The target was a HutD family protein from Streptococcus suis.

Target sequence: MIEVEQIRTGIHSSALPSMIEVEQLKTSDYQETSWSGGRTTQLYLFPTQSSYGERNFQFRLSTASMDTEQSTFTSLPSYHRILLSLDKTIVLQDMNSGEQVTLAPYHIHRFEGEQAIQCLGKAQDFNIIFDDSVQADLQVMDENNWVVECGDDFQFIVI

Starting binder sequence: RTRLKFIYFADPAADREPYRLISARFRFPNRSGDRVSLTIRRNDDGSLTVTAPDGREQVFPPLN

In silico complex, binder last:
């Protein structure tokens, strides 16, 4: 019996405590969209019955390829964003204040969804978008052994 | 209940950095259930071992 599949099927012989629910999401579960400057892949959206277009979600995980040297992030009033580049250095410029942030790969930047942000550079990114109904934390784990504290929350390990 | 989710995505560059994982956590206000510490270890073959405080563990294979 494969222990991983027991958790997905609800079999009570799970090796982990029963309060821990584990789900593996696969590339076939994701939704892709194309836009003028690249492509975005939605990895997860909560609640699952919500939609990005209706702006009725609490949080969203996504990755995107920015295929042009200059792109503008969608303004999302009432949302917060945390972003990192997966492969190349990018520059984020707030078009109202003139502030710039240079992000090397895997460096994390938090900003407000309503900000008018221009991205300079081609790269792939990882992005989370969330509203005030949740508190969100994003970390890059470059060690082989981690301790996470689990309770009544969502904990994603993105590979 | 804690929802531990492994997200695998098909990024053309996704496999070139096998030692880097991204942890994203979303916490709901005013929830105060019991908490448990889990140890997550990445194995040489790319699988993940999750170990509970009592020593029970489960291995999750890498996604193809």
């Amino acid at each position: 019996m494969i222990e991983v599949e027991q958790i997905r099927t609800g079999i009570h012989s799970s090796a982990l405590p029963s309060m821990i629910e584990v789900e593996q999401l696969k590339t076939s579960d994701y939704q892709e969209t194309s836009w003028s400057g690249g492509r975005t892949t939605q990895l997860y959206l909560f609640p699952t019955q919500s939609s990005y277009g209706e702006r009725n979600f609490q949080f969203r995980l996504s990755t995107a390829s920015m295929d042009t040297e200059q792109s503008t992030f969608t303004s999302l009033p009432s949302y917060h964003r945390i972003l990192l580049s997966l492969d190349k250095t990018i520059v984020l410029q707030d078009m109202n204040s003139g502030e710039q942030v240079t992000l090397a790969p895997y460096h994390i930047h938090r900003f407000e969804g309503e900000q008018a942000i221009q991205c300079l550079g081609k790269a792939q990114d990882f992005n989370i978008i969330f509203d005030d109904s949740v508190q969100a934390d994003l970390q890059v784990m470059d060690e082989n052994n981690w301790v996470v504290e689990c309770g009544d929350d969502f904990q994603f390990i993105v590979i | 209940r804690t929802r531990l989710k492994f997200i695998y995505f098909a990024d053309p560059a996704a496999d070139r950095e096998p030692y880097r994982l991204i942890s994203a956590r979303f916490r709901f206000p005013n929830r105060s259930g019991d908490r448990v510490s889990l140890t997550i270890r990445r194995n040489d073959d790319g699988s993940l071992t999750v170990t509970a405080p009592d020593g029970r563990e489960q291995v999750f294979p890498p996604l193809n």

All structures and outcomes described here were computed from models of the interface rather than measured.

## Variant 1: Phe26Ile

Binder Phe26 lay among target Phe59, Leu61, Ile128, Ala136, Phe154 and Phe156. With isoleucine in its place, predicted affinity fell. The binder shifted, and Ile26 met target Ile20 and Cys150 instead. The smaller, branched side chain probably could not anchor the binder in the original hydrophobic pocket.

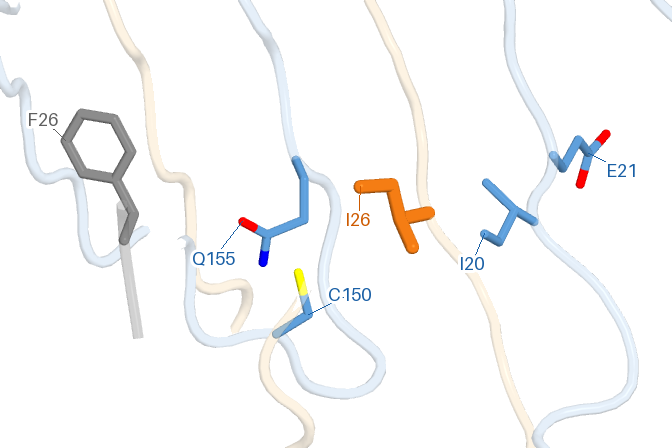
Phe26Ile near target Ile20 and Cys150, with the old binder overlaid on the new pose, the old side chain gray, the new one orange and target residues blue. Only one of the repeated predictions is pictured each time, with dashes for its possible hydrogen bonds; a bond that most other predictions lack is treated as absent in the text.

## Variant 2: Glu17Met

Glu17, in a binder loop, had no stable contact with the target. Replacing it left predicted affinity essentially unchanged, and the edit was not kept. Methionine found no lasting partner either, which probably explains the lack of effect.

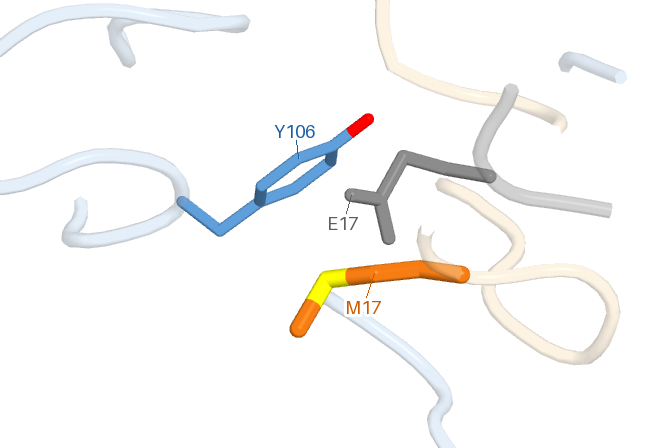
Glu17Met with target Tyr106.

## Variant 3: Ile22Arg/Arg35Lys

Ile22, on the binder's second strand, rested against target Leu84, Phe126 and Leu138, while loop residue Arg35 formed salt bridges with target Glu149 and Asp153. The variant was predicted to bind worse. It adopted a different pose, with Arg22 disengaged and Lys35 only grazing the target. A charge would plausibly suit the hydrophobic site of Ile22 poorly, although either edit could have been responsible.

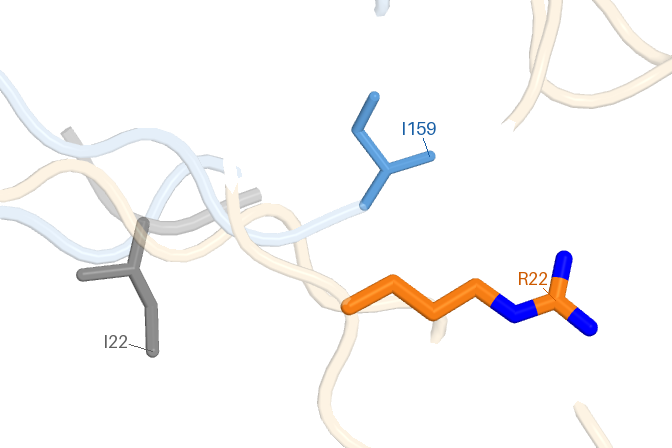
Ile22Arg near target Ile159, with the old binder overlaid on the new pose.

## Variant 4: Ile22Leu

This edit exchanged Ile22, beside target Leu84, Phe126 and Leu138, for its isomer. Predicted affinity rose, and the variant became the working design. Leu22 kept the backbone hydrogen bond to target Val158 and nestled against Leu84, Tyr106, Phe126, Val140 and Val158. Branching farther from the backbone probably let it fill this hydrophobic patch more fully.

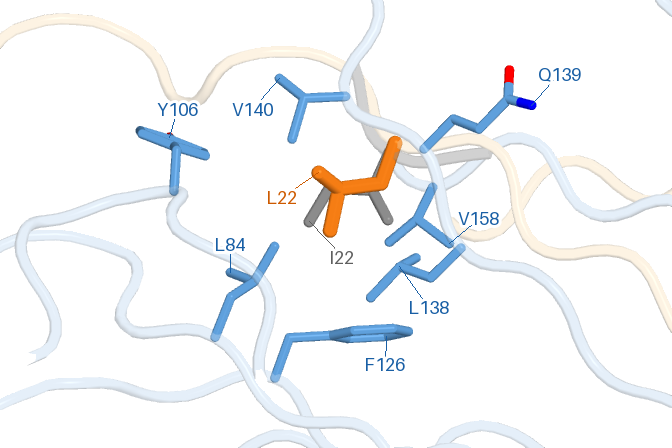
Ile22Leu among target Leu84, Tyr106, Phe126, Val140 and Val158.

## Variant 5: Leu38Glu

Leu38, on the binder's third strand, contacted target Ile20 and Cys150 and paired through its backbone with Val148. The glutamate variant was expected to be a weaker binder. Glu38 still touched target Ile20 and gained a hydrogen bond to Ser18, but left Cys150. The new bond apparently did not repay the lost nonpolar packing.

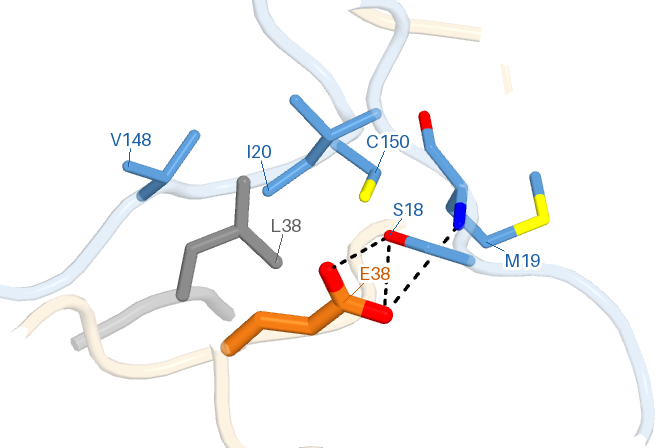
Leu38Glu with target Ser18, Ile20, Val148 and Cys150.

## Variant 6: Arg20His

In the working design, binder loop residue Arg20 lay against target Tyr106 and Val140, hydrogen-bonded to Tyr106 through its backbone and formed a salt bridge with Asp142. Histidine lowered predicted affinity. Only packing with target Tyr106 survived, probably because histidine is shorter and mostly uncharged.

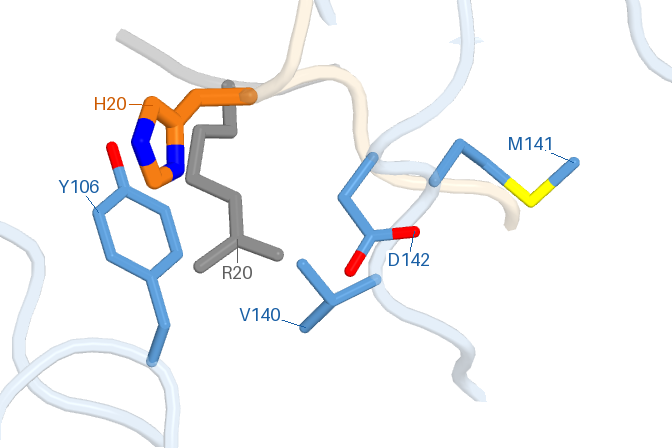
Arg20His with target Tyr106, Val140 and Asp142.

## Variant 7: Thr2Ser

Thr2, on the binder's first strand, made backbone hydrogen bonds with target Met19 and Glu21 and touched Cys150. Serine was predicted to bind about equally well and was not retained. It preserved these interactions and added contacts with target Ile20 and Gly151, including a hydrogen bond to the latter, without evident benefit.

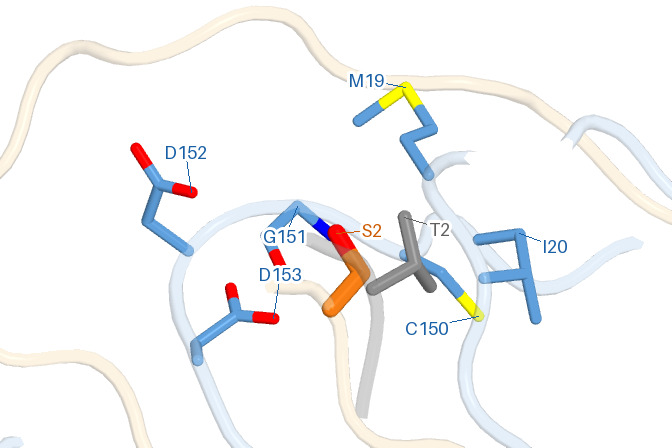
Thr2Ser with target Met19, Ile20, Cys150 and Gly151.

## Variant 8: Leu38Met

Methionine replaced binder Leu38, which bridged target Ile20 and Cys150. Predicted affinity dropped sharply. Met38 retained target Cys150 but lost Ile20, and binder Tyr8 lost its interactions with target Gln24 and Leu25. As with glutamate, failure to span both neighbours may have mattered, though the local change hardly explains so large a fall.

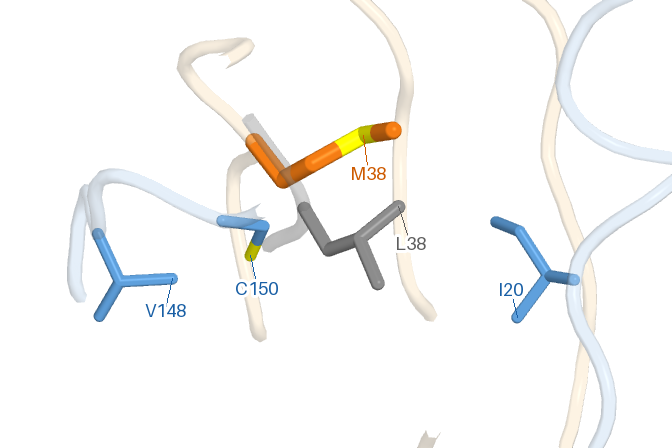
Leu38Met with target Ile20, Val148 and Cys150.

## Variant 9: Leu38Tyr

The same leucine, beside target Ile20 and Cys150, was changed to tyrosine. Predicted affinity held roughly steady, and leucine stayed in the working design. Tyr38 kept both contacts, unlike glutamate or methionine, suggesting that touching both mattered more than side-chain size.

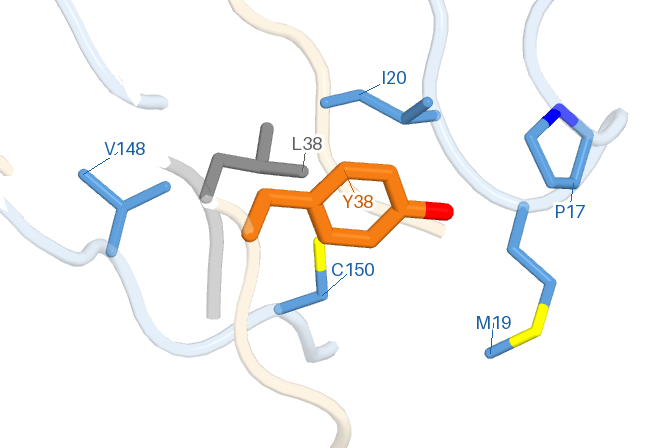
Leu38Tyr with target Ile20, Val148 and Cys150.

## Variant 10: Thr2Ala

Binder Thr2, paired with target Met19 and Glu21 and touching Cys150, was shortened to alanine. The variant was expected to be a stronger binder and became the working design. Ala2 made the same contacts, while binder Arg3 and Ser37 gained hydrogen bonds to target Gly151 and Glu149, respectively. Since serine had brought no gain, removing the hydroxyl may have helped the neighbouring residues settle.

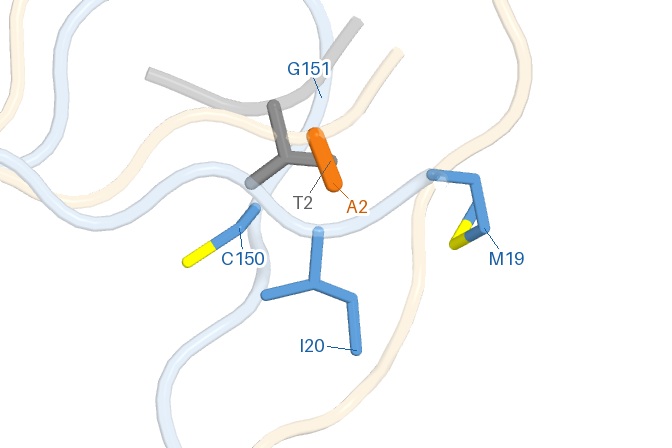
Thr2Ala with target Met19, Ile20, Cys150 and Gly151.

## Variant 11: Ala24Trp/Glu57His

Ala24, on the binder's second strand, made only a backbone pairing with target Phe156, and fifth-strand Glu57 brushed target Ser14 and Leu16. Together, the edits were predicted to make binding much worse. Trp24 pressed against target Phe126, Ile128, Leu138 and Phe156, and His57 hydrogen-bonded to the backbone of Ser13 and Ala15. However, binder Tyr8 and Ala10 lost backbone bonds to target Leu25 and Ile159. The bulky indole may have disturbed the strand pairing, but it was not tested alone.

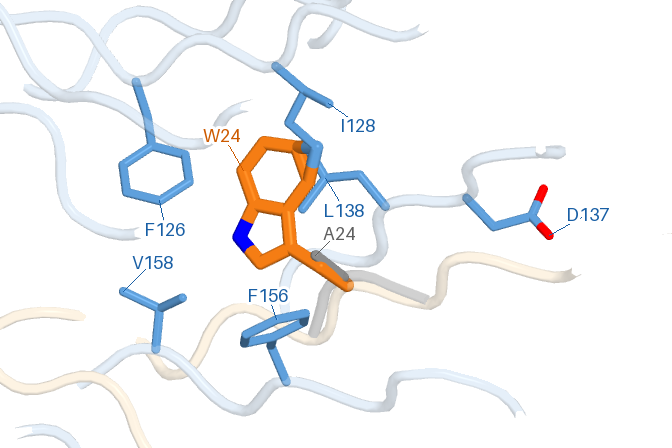
Ala24Trp among target Phe126, Ile128, Leu138 and Phe156.

## Variant 12: Phe9Gln/Asp54Ile

Phe9, just beyond the binder's first strand, contacted target Thr63, Leu86, Val158 and Ile159, whereas binder Asp54 only skimmed target Pro17. Predicted affinity fell steeply. Neither new residue held a stable contact. A polar amide probably could not replace the ring on this largely nonpolar surface, although Asp54Ile may also have contributed.

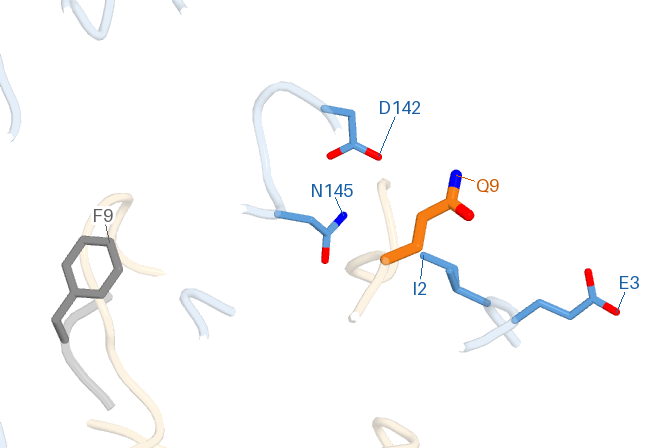
Phe9Gln near target Ile2, Glu3, Asp142 and Asn145, with the old binder overlaid on the new pose.

## Variant 13: Pro29Ile/Arg31Leu

Within one binder loop, Pro29 lightly touched target Ser133, and Arg31 lay against target Asp152 and hydrogen-bonded to its backbone. This variant was expected to be a far weaker binder. Both replacements made only glancing contacts, and binder Phe26 lost touch with target Val134. Losing proline's rigidity or arginine's charge beside an acidic target loop could have been costly, but the two effects could not be separated.

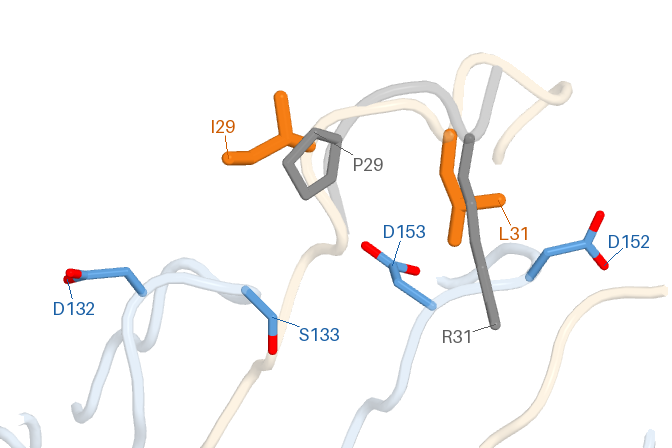
Pro29Ile/Arg31Leu with target Asp132, Ser133, Asp152 and Asp153.

## Variant 14: Arg31Tyr/Gln58Leu

Binder Arg31, hydrogen-bonded to target Asp152, was changed together with fifth-strand Gln58, which rested on target Leu16. The result was predicted to bind worse. Leu58 kept its contact, while Tyr31 packed against target Gly151 and Asp152 without the hydrogen bond. Both variants lacking Arg31 had thus declined, which suggested a role for it, although each carried a second edit.

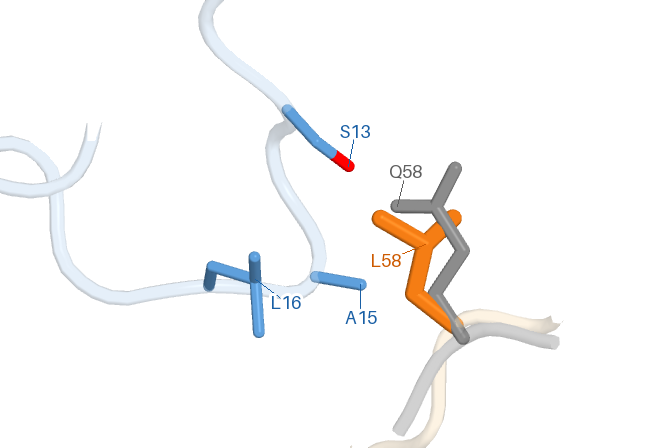
Gln58Leu with target Ser13, Ala15 and Leu16.

## Variant 15: Phe9Leu

Leucine replaced binder Phe9, whose neighbours were target Thr63, Leu86, Val158 and Ile159. Predicted affinity was about the same, and the working design stood. Leu9 moved to target Met141, Trp146 and Ile157 while still touching Ile159, and its backbone bond switched from Ile159 to Val158. One hydrophobic site seemed to substitute for another.

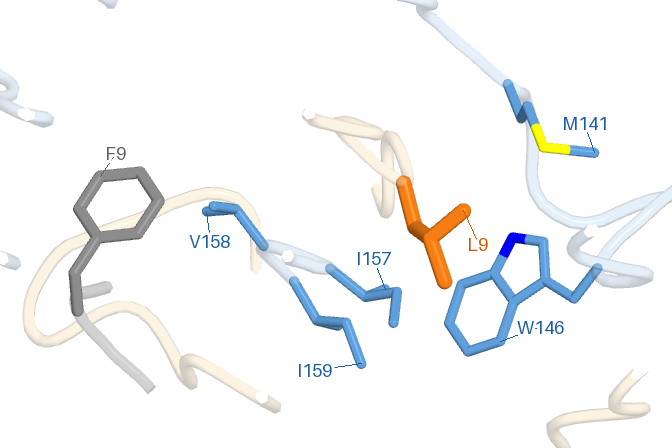
Phe9Leu near target Met141, Trp146, Ile157 and Ile159, with the old binder overlaid on the new pose.

## Variant 16: Phe9Leu/Pro61Glu

The same replacement of binder Phe9, beside target Leu86 and Val158, was combined with an edit of loop residue Pro61, which had marginal contact with target Gln24. Predicted affinity rose, and both edits entered the working design. Leu9 now stayed near the original site, against target Leu86, Phe126, Val158 and Ile159, and the backbone of Glu61 hydrogen-bonded to target Gln24. Because Phe9Leu alone had been neutral, the gain probably came from Pro61Glu or the combination. Proline had made such a bond in earlier models, so the contacts did not fully explain it.

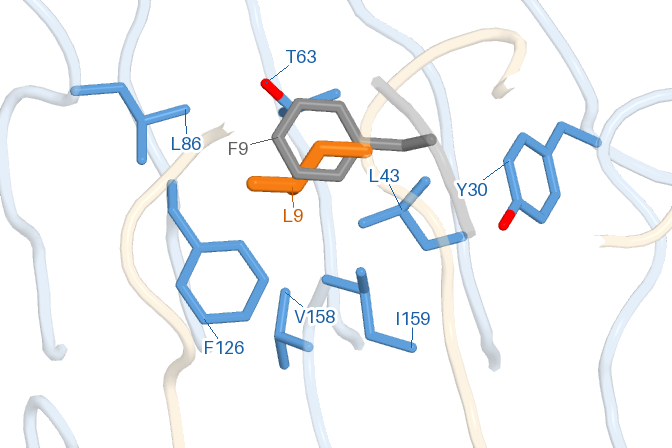
Phe9Leu among target Leu86, Phe126, Val158 and Ile159.

## Variant 17: Ile40Val/Arg56Lys

Ile40, on the binder's third strand, contacted target Met141 and Val148, and fifth-strand Arg56 lay against target Pro17. The variant was expected to be a weaker binder. Val40 kept only its backbone pairing with target Trp146, and Lys56 moved to target Ala15. Valine was probably too short to maintain the packing, though the lysine may have shared responsibility.

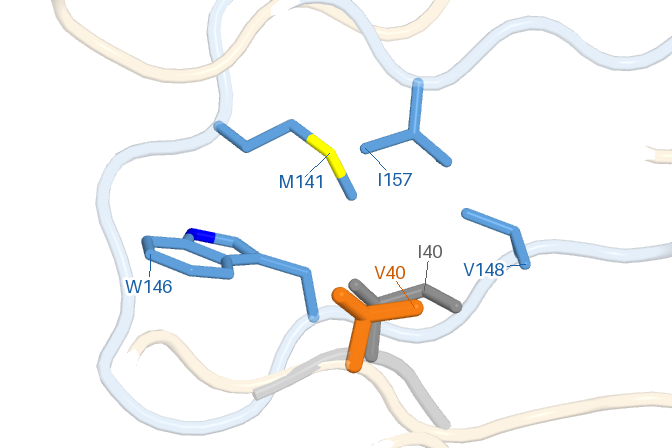
Ile40Val with target Met141, Trp146 and Val148.

## The final design and the target's preferences

Variant 16 was the best overall, carrying Thr2Ala/Phe9Leu/Ile22Leu/Pro61Glu. It had a confidently modelled interface and was predicted to bind far better than the starting design.

Final binder sequence: RARLKFIYLADPAADREPYRLLSARFRFPNRSGDRVSLTIRRNDDGSLTVTAPDGREQVFEPLN

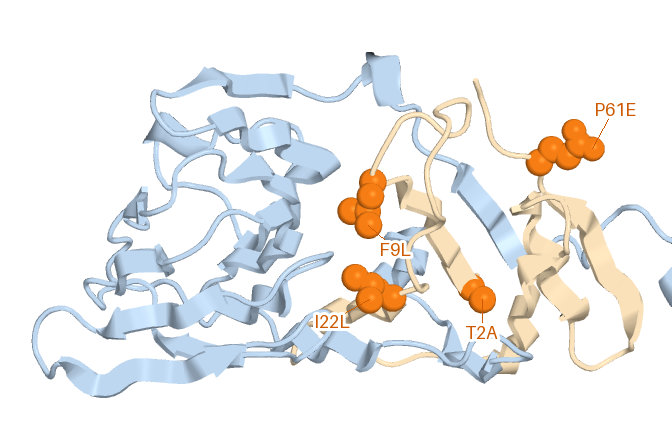
The final complex, with the target pale blue, the binder pale orange and side chains that differ from the start shown as orange spheres.

The predictions favored a binder that pairs backbone to backbone with the target along Met19 to Leu25, Gln135 to Met141, Trp146 to Gly151 and Phe154 to Ile159, with closely fitted hydrophobic side chains. On the binder, they favored phenylalanine at position 26, leucine at 22, and leucine or tyrosine at 38, spanning target Ile20 and Cys150. Alanine was preferred at 2, and phenylalanine or leucine served at 9, the latter doing best with glutamate at 61. Arginine was favored over histidine at 20.

Paired edits argued more tentatively for keeping binder Ala24, Pro29, Ile40, and Arg31 and Arg35 near the target's acidic Asp152 and Asp153. The changes to avoid, by these predictions, were polar or charged groups at hydrophobic sites, smaller side chains at 26 and possibly 40, methionine at 38, and perhaps added bulk at 24.